# Shaping a nanobody around a tryptophan of a YdhG-like protein

A tryptophan, carried on a loop, is the most distinctive residue of the site examined here. It belongs to the target, a YdhG-like domain-containing protein from Bacteroidota, and lies near strands bearing hydrophobic side chains and loops rich in arginine and lysine. The binder is a nanobody of 123 residues.

Target sequence: MKPAEAYILSKPEPFKSVLLELQVLIAHTAPEAELLYKWNLPFYYLNGKMFCFLNFRKRFVDLSFVYGTDLNDPEGHLVAGEGRKRLRSLRYKGVEDIDAEVIIYFLEQLRKICRG

Starting nanobody: QVQLQESGGGLVQAGGSLRLTCALSERTDGIDYLGWFRQPPGKEREFVASLSWSGSETHYTDSVKGRFTISRDNAENTLYLQMNSLKTEDTAVYYCAALQLDLGRGGGPKVYWGQGTQVTVSS

Predicted complex (target, then binder):
Amino acid sequence: MKPAEAYILSKPEPFKSVLLELQVLIAHTAPEAELLYKWNLPFYYLNGKMFCFLNFRKRFVDLSFVYGTDLNDPEGHLVAGEGRKRLRSLRYKGVEDIDAEVIIYFLEQLRKICRG
Amino acid sequence: QVQLQESGGGLVQAGGSLRLTCALSERTDGIDYLGWFRQPPGKEREFVASLSWSGSETHYTDSVKGRFTISRDNAENTLYLQMNSLKTEDTAVYYCAALQLDLGRGGGPKVYWGQGTQVTVSS
Repeated sequence: MKPAEAYILSKPEPFKSVLLELQVLIAHTAPEAELLYKWNLPFYYLNGKMFCFLNFRKRFVDLSFVYGTDLNDPEGHLVAGEGRKRLRSLRYKGVEDIDAEVIIYFLEQLRKICRG
Repeated sequence: QVQLQESGGGLVQAGGSLRLTCALSERTDGIDYLGWFRQPPGKEREFVASLSWSGSETHYTDSVKGRFTISRDNAENTLYLQMNSLKTEDTAVYYCAALQLDLGRGGGPKVYWGQGTQVTVSS
């Protein structure tokens, strides 16, 4: 079992199901992205650039975007949290909170930034 | 930019304890995680433990869970690794590290490393 998959499968519900759904969406939207396990977290790389990662936070799951301030977010979906300067996140408490259209919207922008 | 300096390494018998200390310099803006890594003789540097900057998360490699504790003293700007029940397999150079995910324009993630401190566990 790959380390990033082991991370995801080790998490309690509902967060395991959230992480699995996010993994599927990212793989579908950015199939060229490489998933690596760094600092005990699953990081996604495209053309050698880290662009997002999955982070189980005790009470929610973060999908975090490394180039967060470069993303167009007219509807205000992204949260900074914890005094972050460039890192921005989508936060999920359950699978019902996942909006695939929103995720795809940001992932396509990140793919352009990484010039894949 | 942040500078890291480890101390507290040394020679210890198996079953013993050591506490590693990492002093952080001023410039800590933008640090997302602090961590400890180790490089055993003849092996690649490997992850040991990490602590989020807020203190809300800790992560440990499986081989040290229950024996090692990562913590931070905000007032002293210092990161600790308490190592208990040491084994000969824990022998390594231990490195303090800081991960900055948000470097601003064009930078991407950066890891800052200390110089390392030797831990030797004798049988």

All structures and binding outcomes here are computational estimates, and none has been measured. Numbering runs sequentially along each chain, without an antibody numbering scheme.

In the starting model, the nanobody surrounds the target's W39 with Y33 of CDR1, S50 of CDR2, A97 and L99 of CDR3, and framework residues F37 and F47. CDR3 also reaches the target's F43, M50, F53, R86 and L87, while CDR2 meets its N55 and R57. Each round makes one mutation in the nanobody and compares it with the baseline, the best design up to that point.

## Round 1: L99I

L99I, in CDR3, is predicted to weaken binding. The leucine rests against the target's W39, but the variant cannot be placed reliably, so its contacts are unknown. Isoleucine branches closer to the backbone and may fit less well beside the ring. Leucine stays.

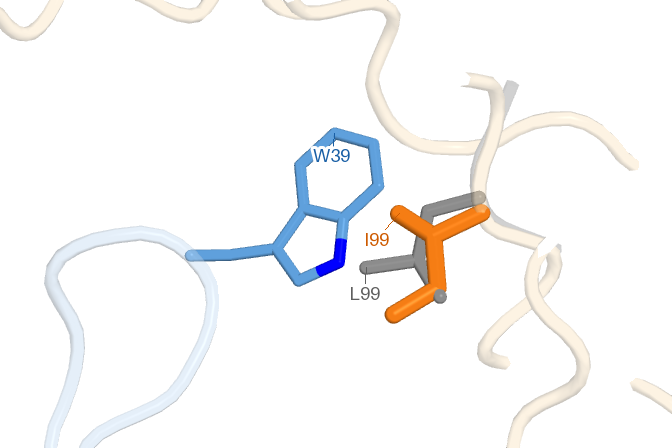
L99I beside the target's W39, with the old side chain in gray, the new one in orange and target residues in blue. Only one of the repeated predictions is pictured each time, with dashes for its possible hydrogen bonds; a bond that most other predictions lack is treated as absent in the text.

## Round 2: R105D

With R105D in CDR3, predicted binding is essentially unchanged. The arginine only grazes the target's R86, and the aspartate finds no consistent partner. Reversing the charge near a basic residue seems to achieve little without an actual pairing. The baseline stands.

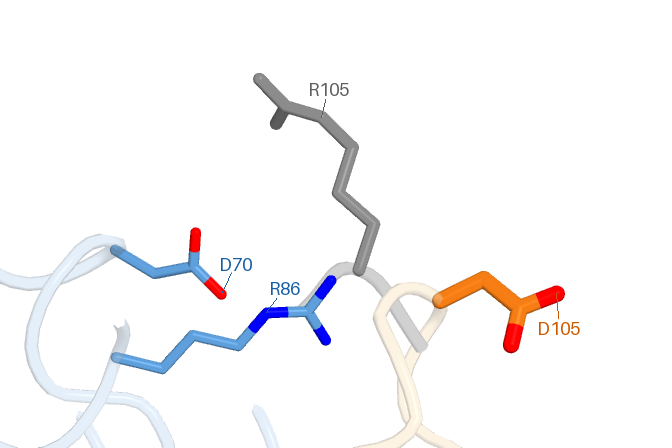
R105D with the target's D70 and R86.

## Round 3: L103V

The CDR3 mutation L103V is expected to help. Leucine makes only glancing contact with the target's R86, and valine has no persistent contact, so the interface does not explain the gain. A smaller, β-branched residue may suit the loop's conformation. V103 enters the baseline.

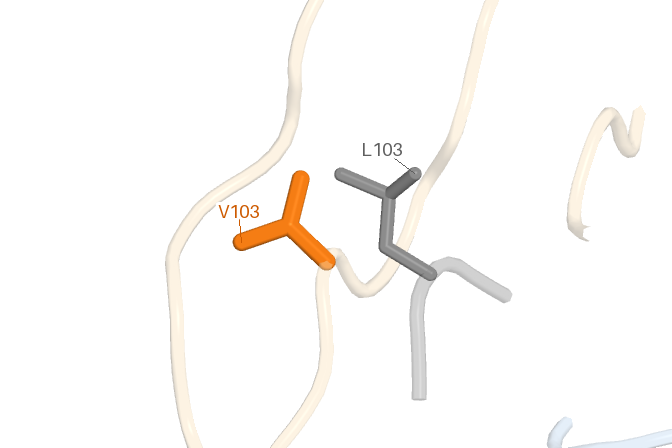
L103V, with no target residue near enough to be drawn.

## Round 4: H59G

H59G, in CDR2, reduces predicted binding. Histidine lies against the target's L41, whereas glycine merely brushes its N40. The nanobody's V111 settles against target W39, but this does not compensate. Removing the ring probably costs packing and may loosen CDR2, and the mutation is dropped.

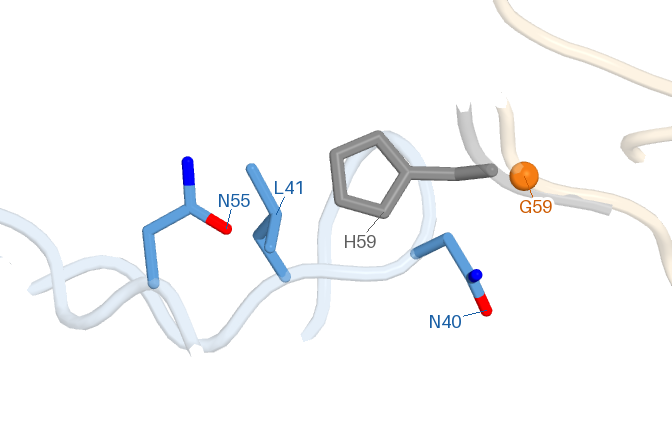
H59G with the target's N40, L41 and N55.

## Round 5: V111E

V111E, late in CDR3, is predicted to strengthen binding greatly. Valine scarcely reaches the target's W39, while glutamate forms a hydrogen bond with it. The nanobody's P109 also gains contact with target V66.

Tryptophan is largely hydrophobic, but its indole NH is a hydrogen-bond donor. A carboxylate plausibly satisfies that group, adding a directional anchor to a ring already enclosed by the nanobody. E111 is carried forward alongside V103.

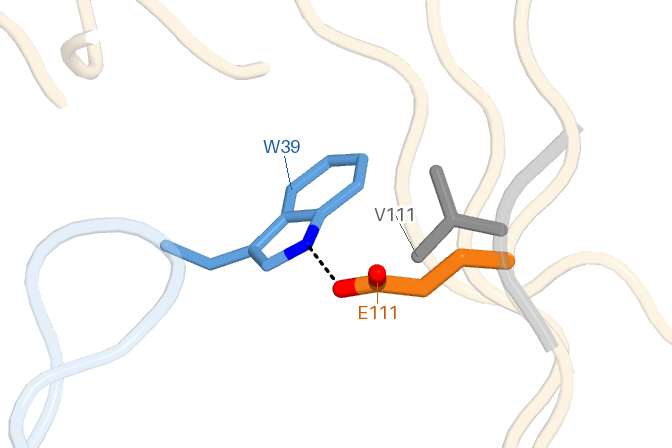
V111E beside the target's W39.

## Round 6: G107V

G107V in CDR3 leaves predicted binding about where it was. The glycine backbone hydrogen-bonds to the target's Y67, which valine only skims, and the nanobody's H59 loses contact with target L41. Neither interaction appears indispensable in this setting. With no gain, glycine is retained.

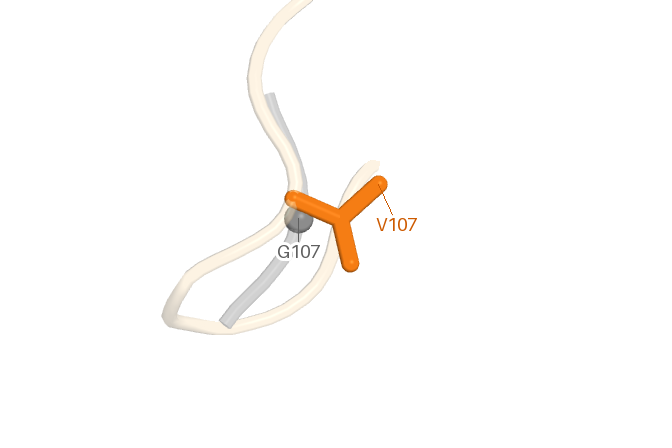
G107V, with no target residue within drawing range.

## Round 7: E111R

E111R makes the nanobody far less likely to bind, by the model. Glutamate hydrogen-bonds to the target's W39, whereas the arginine variant has no dependable placement. Arginine cannot accept a bond from the indole, and its charge may be unwelcome near the target's K38. This reading agrees with the advantage of glutamate over valine, and E111 stays.

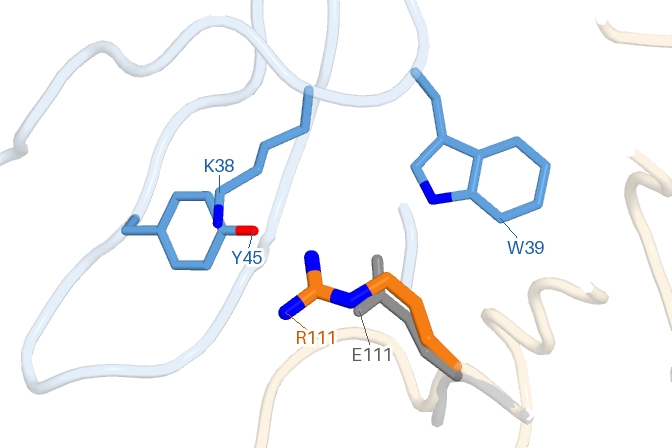
E111R laid onto the earlier design's pose, with the target's K38, W39 and Y45.

## Round 8: R105Y

R105Y is expected to hurt. In the current baseline, this CDR3 arginine lies against the target's D70 and hydrogen-bonds to it through the backbone. Tyrosine touches target D70 and I113 but loses the bond. Since aspartate was tolerated earlier, a need for positive charge is doubtful; the bulky ring may instead displace the loop. The mutation is set aside.

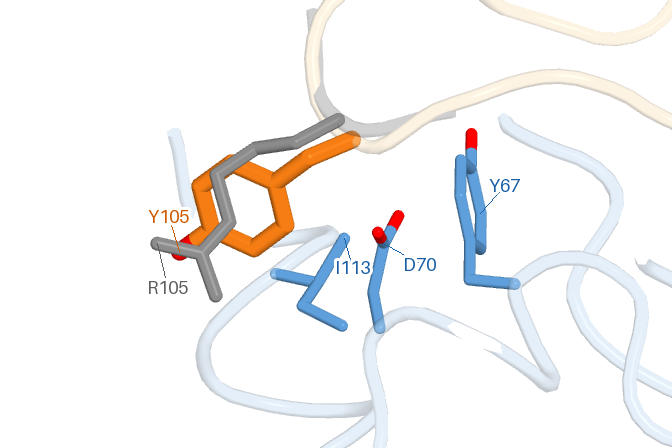
R105Y with the target's Y67, D70 and I113.

## Round 9: D102E

Predicted binding hardly moves with D102E in CDR3. Aspartate contacts the target's R86, forming a salt bridge with it and a hydrogen bond to its backbone. The longer glutamate gives up the salt bridge but lies along target K85 and R86, bonding to both backbones. The exchange appears even, and aspartate remains.

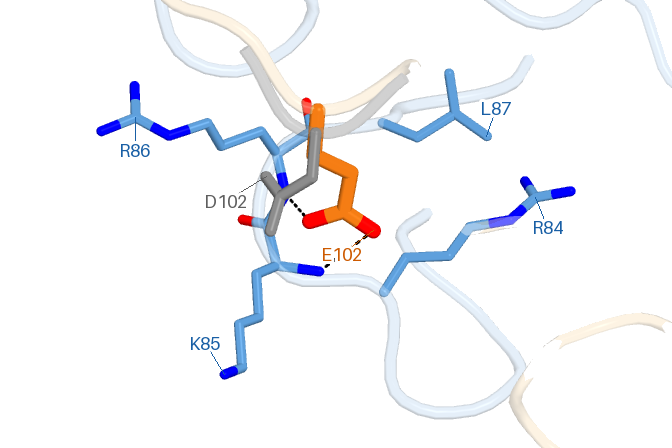
D102E with the target's R84, K85, R86 and L87.

## Round 10: S56E

S56E, in CDR2, has no clear effect on predicted binding. Serine sits at the fringe of the target's R57 and E82, and glutamate brings a negative charge close to E82. Any repulsion seems mild, perhaps because solvent screens it at this edge. The baseline is unchanged.

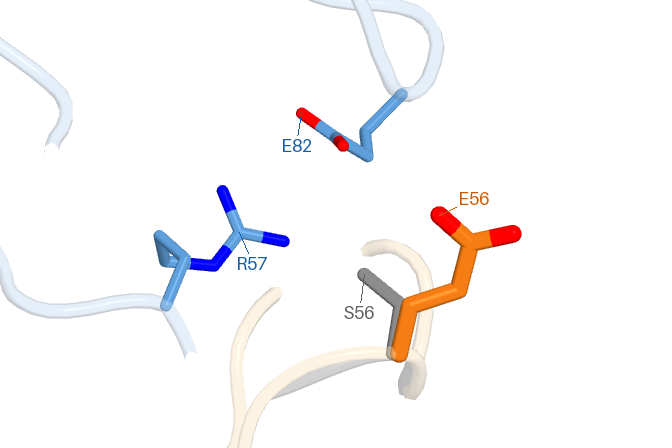
S56E with the target's R57 and E82.

## Round 11: L101Y

The CDR3 mutation L101Y sharply reduces predicted binding. Leucine nestles among the target's F43, M50, F53 and L87. Tyrosine keeps most of this patch but exchanges F43 for V66. Elsewhere, the nanobody's P109 loses target V66, and its D102 no longer bonds to the backbone of target R86. The larger ring and its hydroxyl probably fit the hydrophobic patch poorly and shift CDR3. Leucine is kept.

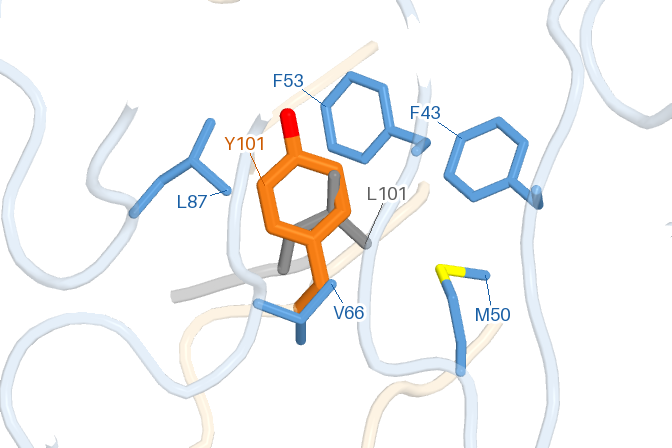
L101Y among the target's F43, M50, F53, V66 and L87.

## Round 12: Y33V

Y33V, in CDR1, is predicted to weaken binding severely. Tyrosine lies against the target's W39 and F53 and hydrogen-bonds to its N55; valine retains only W39. The nanobody's S50 and H59 also lose their respective contacts with target W39 and L41. A short aliphatic side chain apparently cannot replace the combined reach of ring and hydroxyl, so Y33 stays.

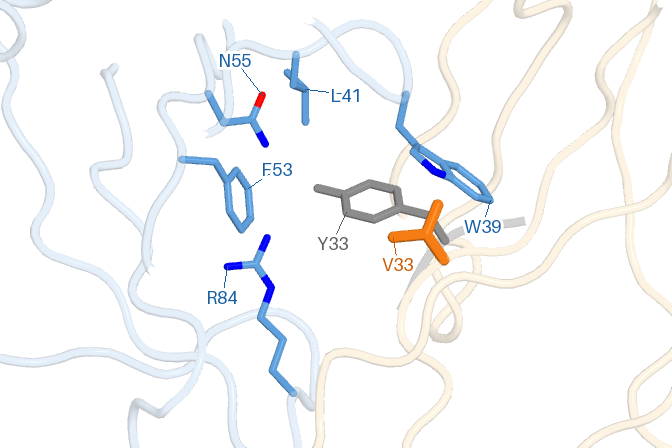
Y33V with the target's W39, L41, F53, N55 and R84.

## Round 13: S56T

With S56T, predicted binding is much the same. Threonine, like serine, makes only marginal contact with the target's R57 and E82. Together with the glutamate result, this suggests that the CDR2 position is permissive. Serine is left in place.

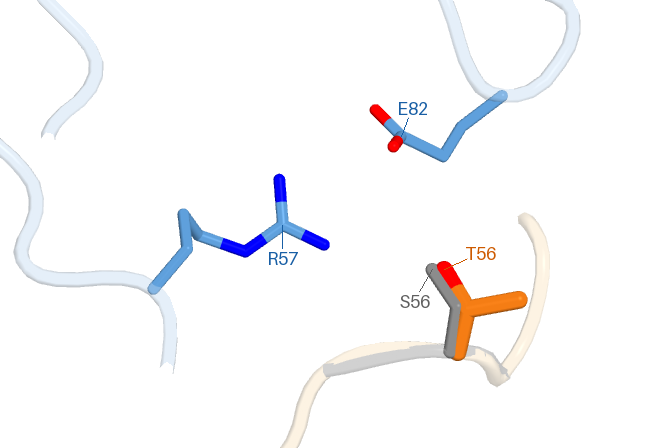
S56T with the target's R57 and E82.

## Round 14: S50W

S50W in CDR2 leaves the nanobody less likely to bind, by the model. Serine sits against the target's W39. The new tryptophan touches target W39 and L41 and hydrogen-bonds to the W39 backbone. However, the nanobody's Y33 loses its bond to target N55, and its H59 loses target L41. The added bulk seems to gain contacts at its neighbors' expense, and it is not adopted.

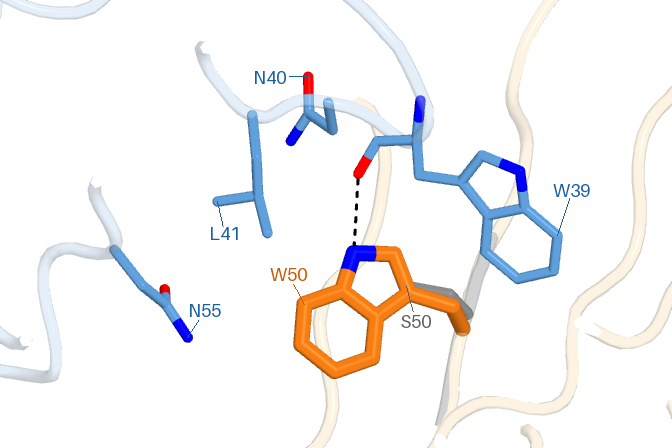
S50W with the target's W39, N40, L41 and N55.

## Round 15: P109L

P109L, in CDR3, is expected to hurt. Proline rests on the target's M50 and V66, while leucine keeps only M50. The bond from the nanobody's D102 to the backbone of target R86 also disappears. Proline restricts its own backbone and may hold this glycine-rich loop in a useful shape. It remains in the baseline.

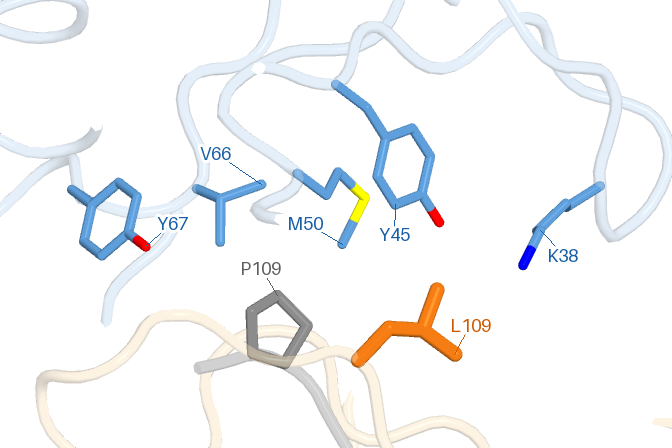
P109L with the target's K38, Y45, M50, V66 and Y67.

## Round 16: L101K

Predicted binding falls steeply with L101K. Leucine occupies the patch formed by the target's F43, M50, F53 and L87, and the lysine variant yields no trustworthy arrangement of the complex. Burying a charge there would be costly. Taken with tyrosine, the result suggests a need for a nonpolar side chain of moderate size, and L101 is retained.

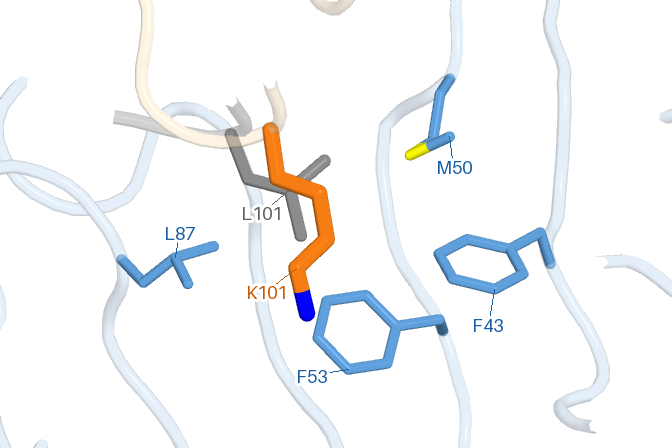
L101K with the target's F43, M50, F53 and L87.

## Round 17: G104E

G104E in CDR3 makes little difference to predicted binding. Glycine lies just within reach of the target's Y67, D70 and R86. Glutamate leans on R86 and forms a salt bridge with it, while the nanobody's S56 gains a hydrogen bond to target R57. These additions bring no net gain, possibly because the nanobody's D102 already pairs with target R86. The baseline stands.

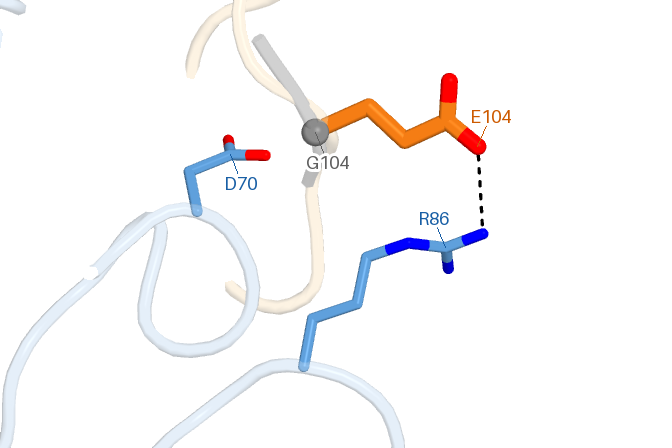
G104E with the target's D70 and R86.

## Round 18: G108D

G108D, also in CDR3, is predicted to strengthen binding. Glycine only brushes the target's Y67, whereas aspartate forms a salt bridge with its K49. Engaging this lysine apparently outweighs the loss of the bond between the nanobody's D102 and the backbone of target R86. D108 joins V103 and E111 in the baseline.

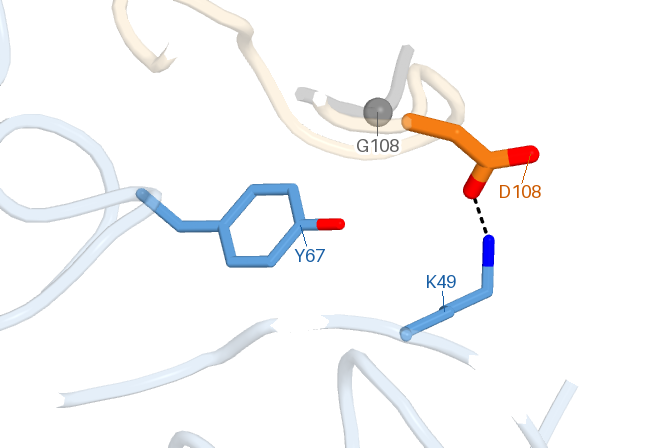
G108D with the target's K49 and Y67.

## Round 19: L99Y

L99Y reduces predicted binding. This CDR3 leucine contacts the target's W39 and M50; tyrosine contacts its W39 and F43 and hydrogen-bonds to its K38 and Y45.

The surrounding interface rearranges. The nanobody's D32 gains a salt bridge with target R84, and its Y33 and L101 reach target L41 and M50, respectively. However, its D32 and L101 both leave target L87, and its D102 loses the salt bridge with target R86. As with isoleucine, a change of shape here seems to disturb the fit, and leucine stays.

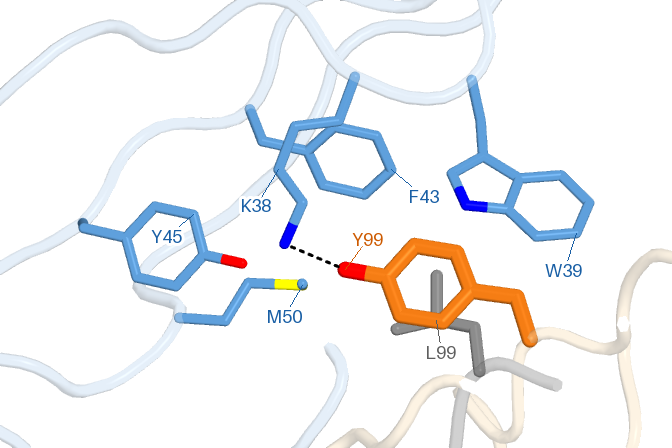
L99Y with the target's K38, W39, F43, Y45 and M50.

## The final design

The best design carries L103V, V111E and G108D. Its interface is modelled with confidence, and its predicted binding is greatly improved over the start, with V111E giving the largest step.

Final nanobody: QVQLQESGGGLVQAGGSLRLTCALSERTDGIDYLGWFRQPPGKEREFVASLSWSGSETHYTDSVKGRFTISRDNAENTLYLQMNSLKTEDTAVYYCAALQLDVGRGGDPKEYWGQGTQVTVSS

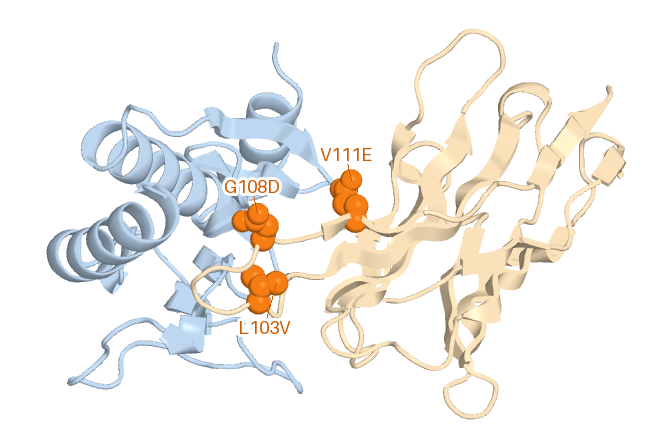
The whole final complex, with the target in pale blue, the nanobody in pale orange and the side chains that differ from the start as orange spheres.

## What this target wants from a binder

The predictions favor a binder that encloses the target's W39 and offers it a hydrogen-bond acceptor. On the nanobody, this means glutamate at 111, leucine at 99, a small residue at 50, and a tyrosine at 33 that also reaches target N55. The nanobody's F37, F47 and A97 complete the enclosure, though they were not varied.

On the neighboring hydrophobic surface, the model prefers the nanobody's L101 against target F53 and L87, its P109 against target M50, and its H59 against target L41. Valine is favored over leucine at nanobody position 103, for reasons that remain uncertain.

Acidic residues are expected to help selectively. The nanobody's D108 gains by pairing with target K49, position 102 accepts either acid, and a further acid at 104 directed at target R86 adds nothing evident. Position 56 tolerates both substitutions tried.

The predictions argue most strongly against arginine at nanobody position 111, lysine or tyrosine at 101, and trimming Y33 to valine. They also disfavor large aromatic residues at 50, 99 and 105, where new contacts come at the cost of existing ones.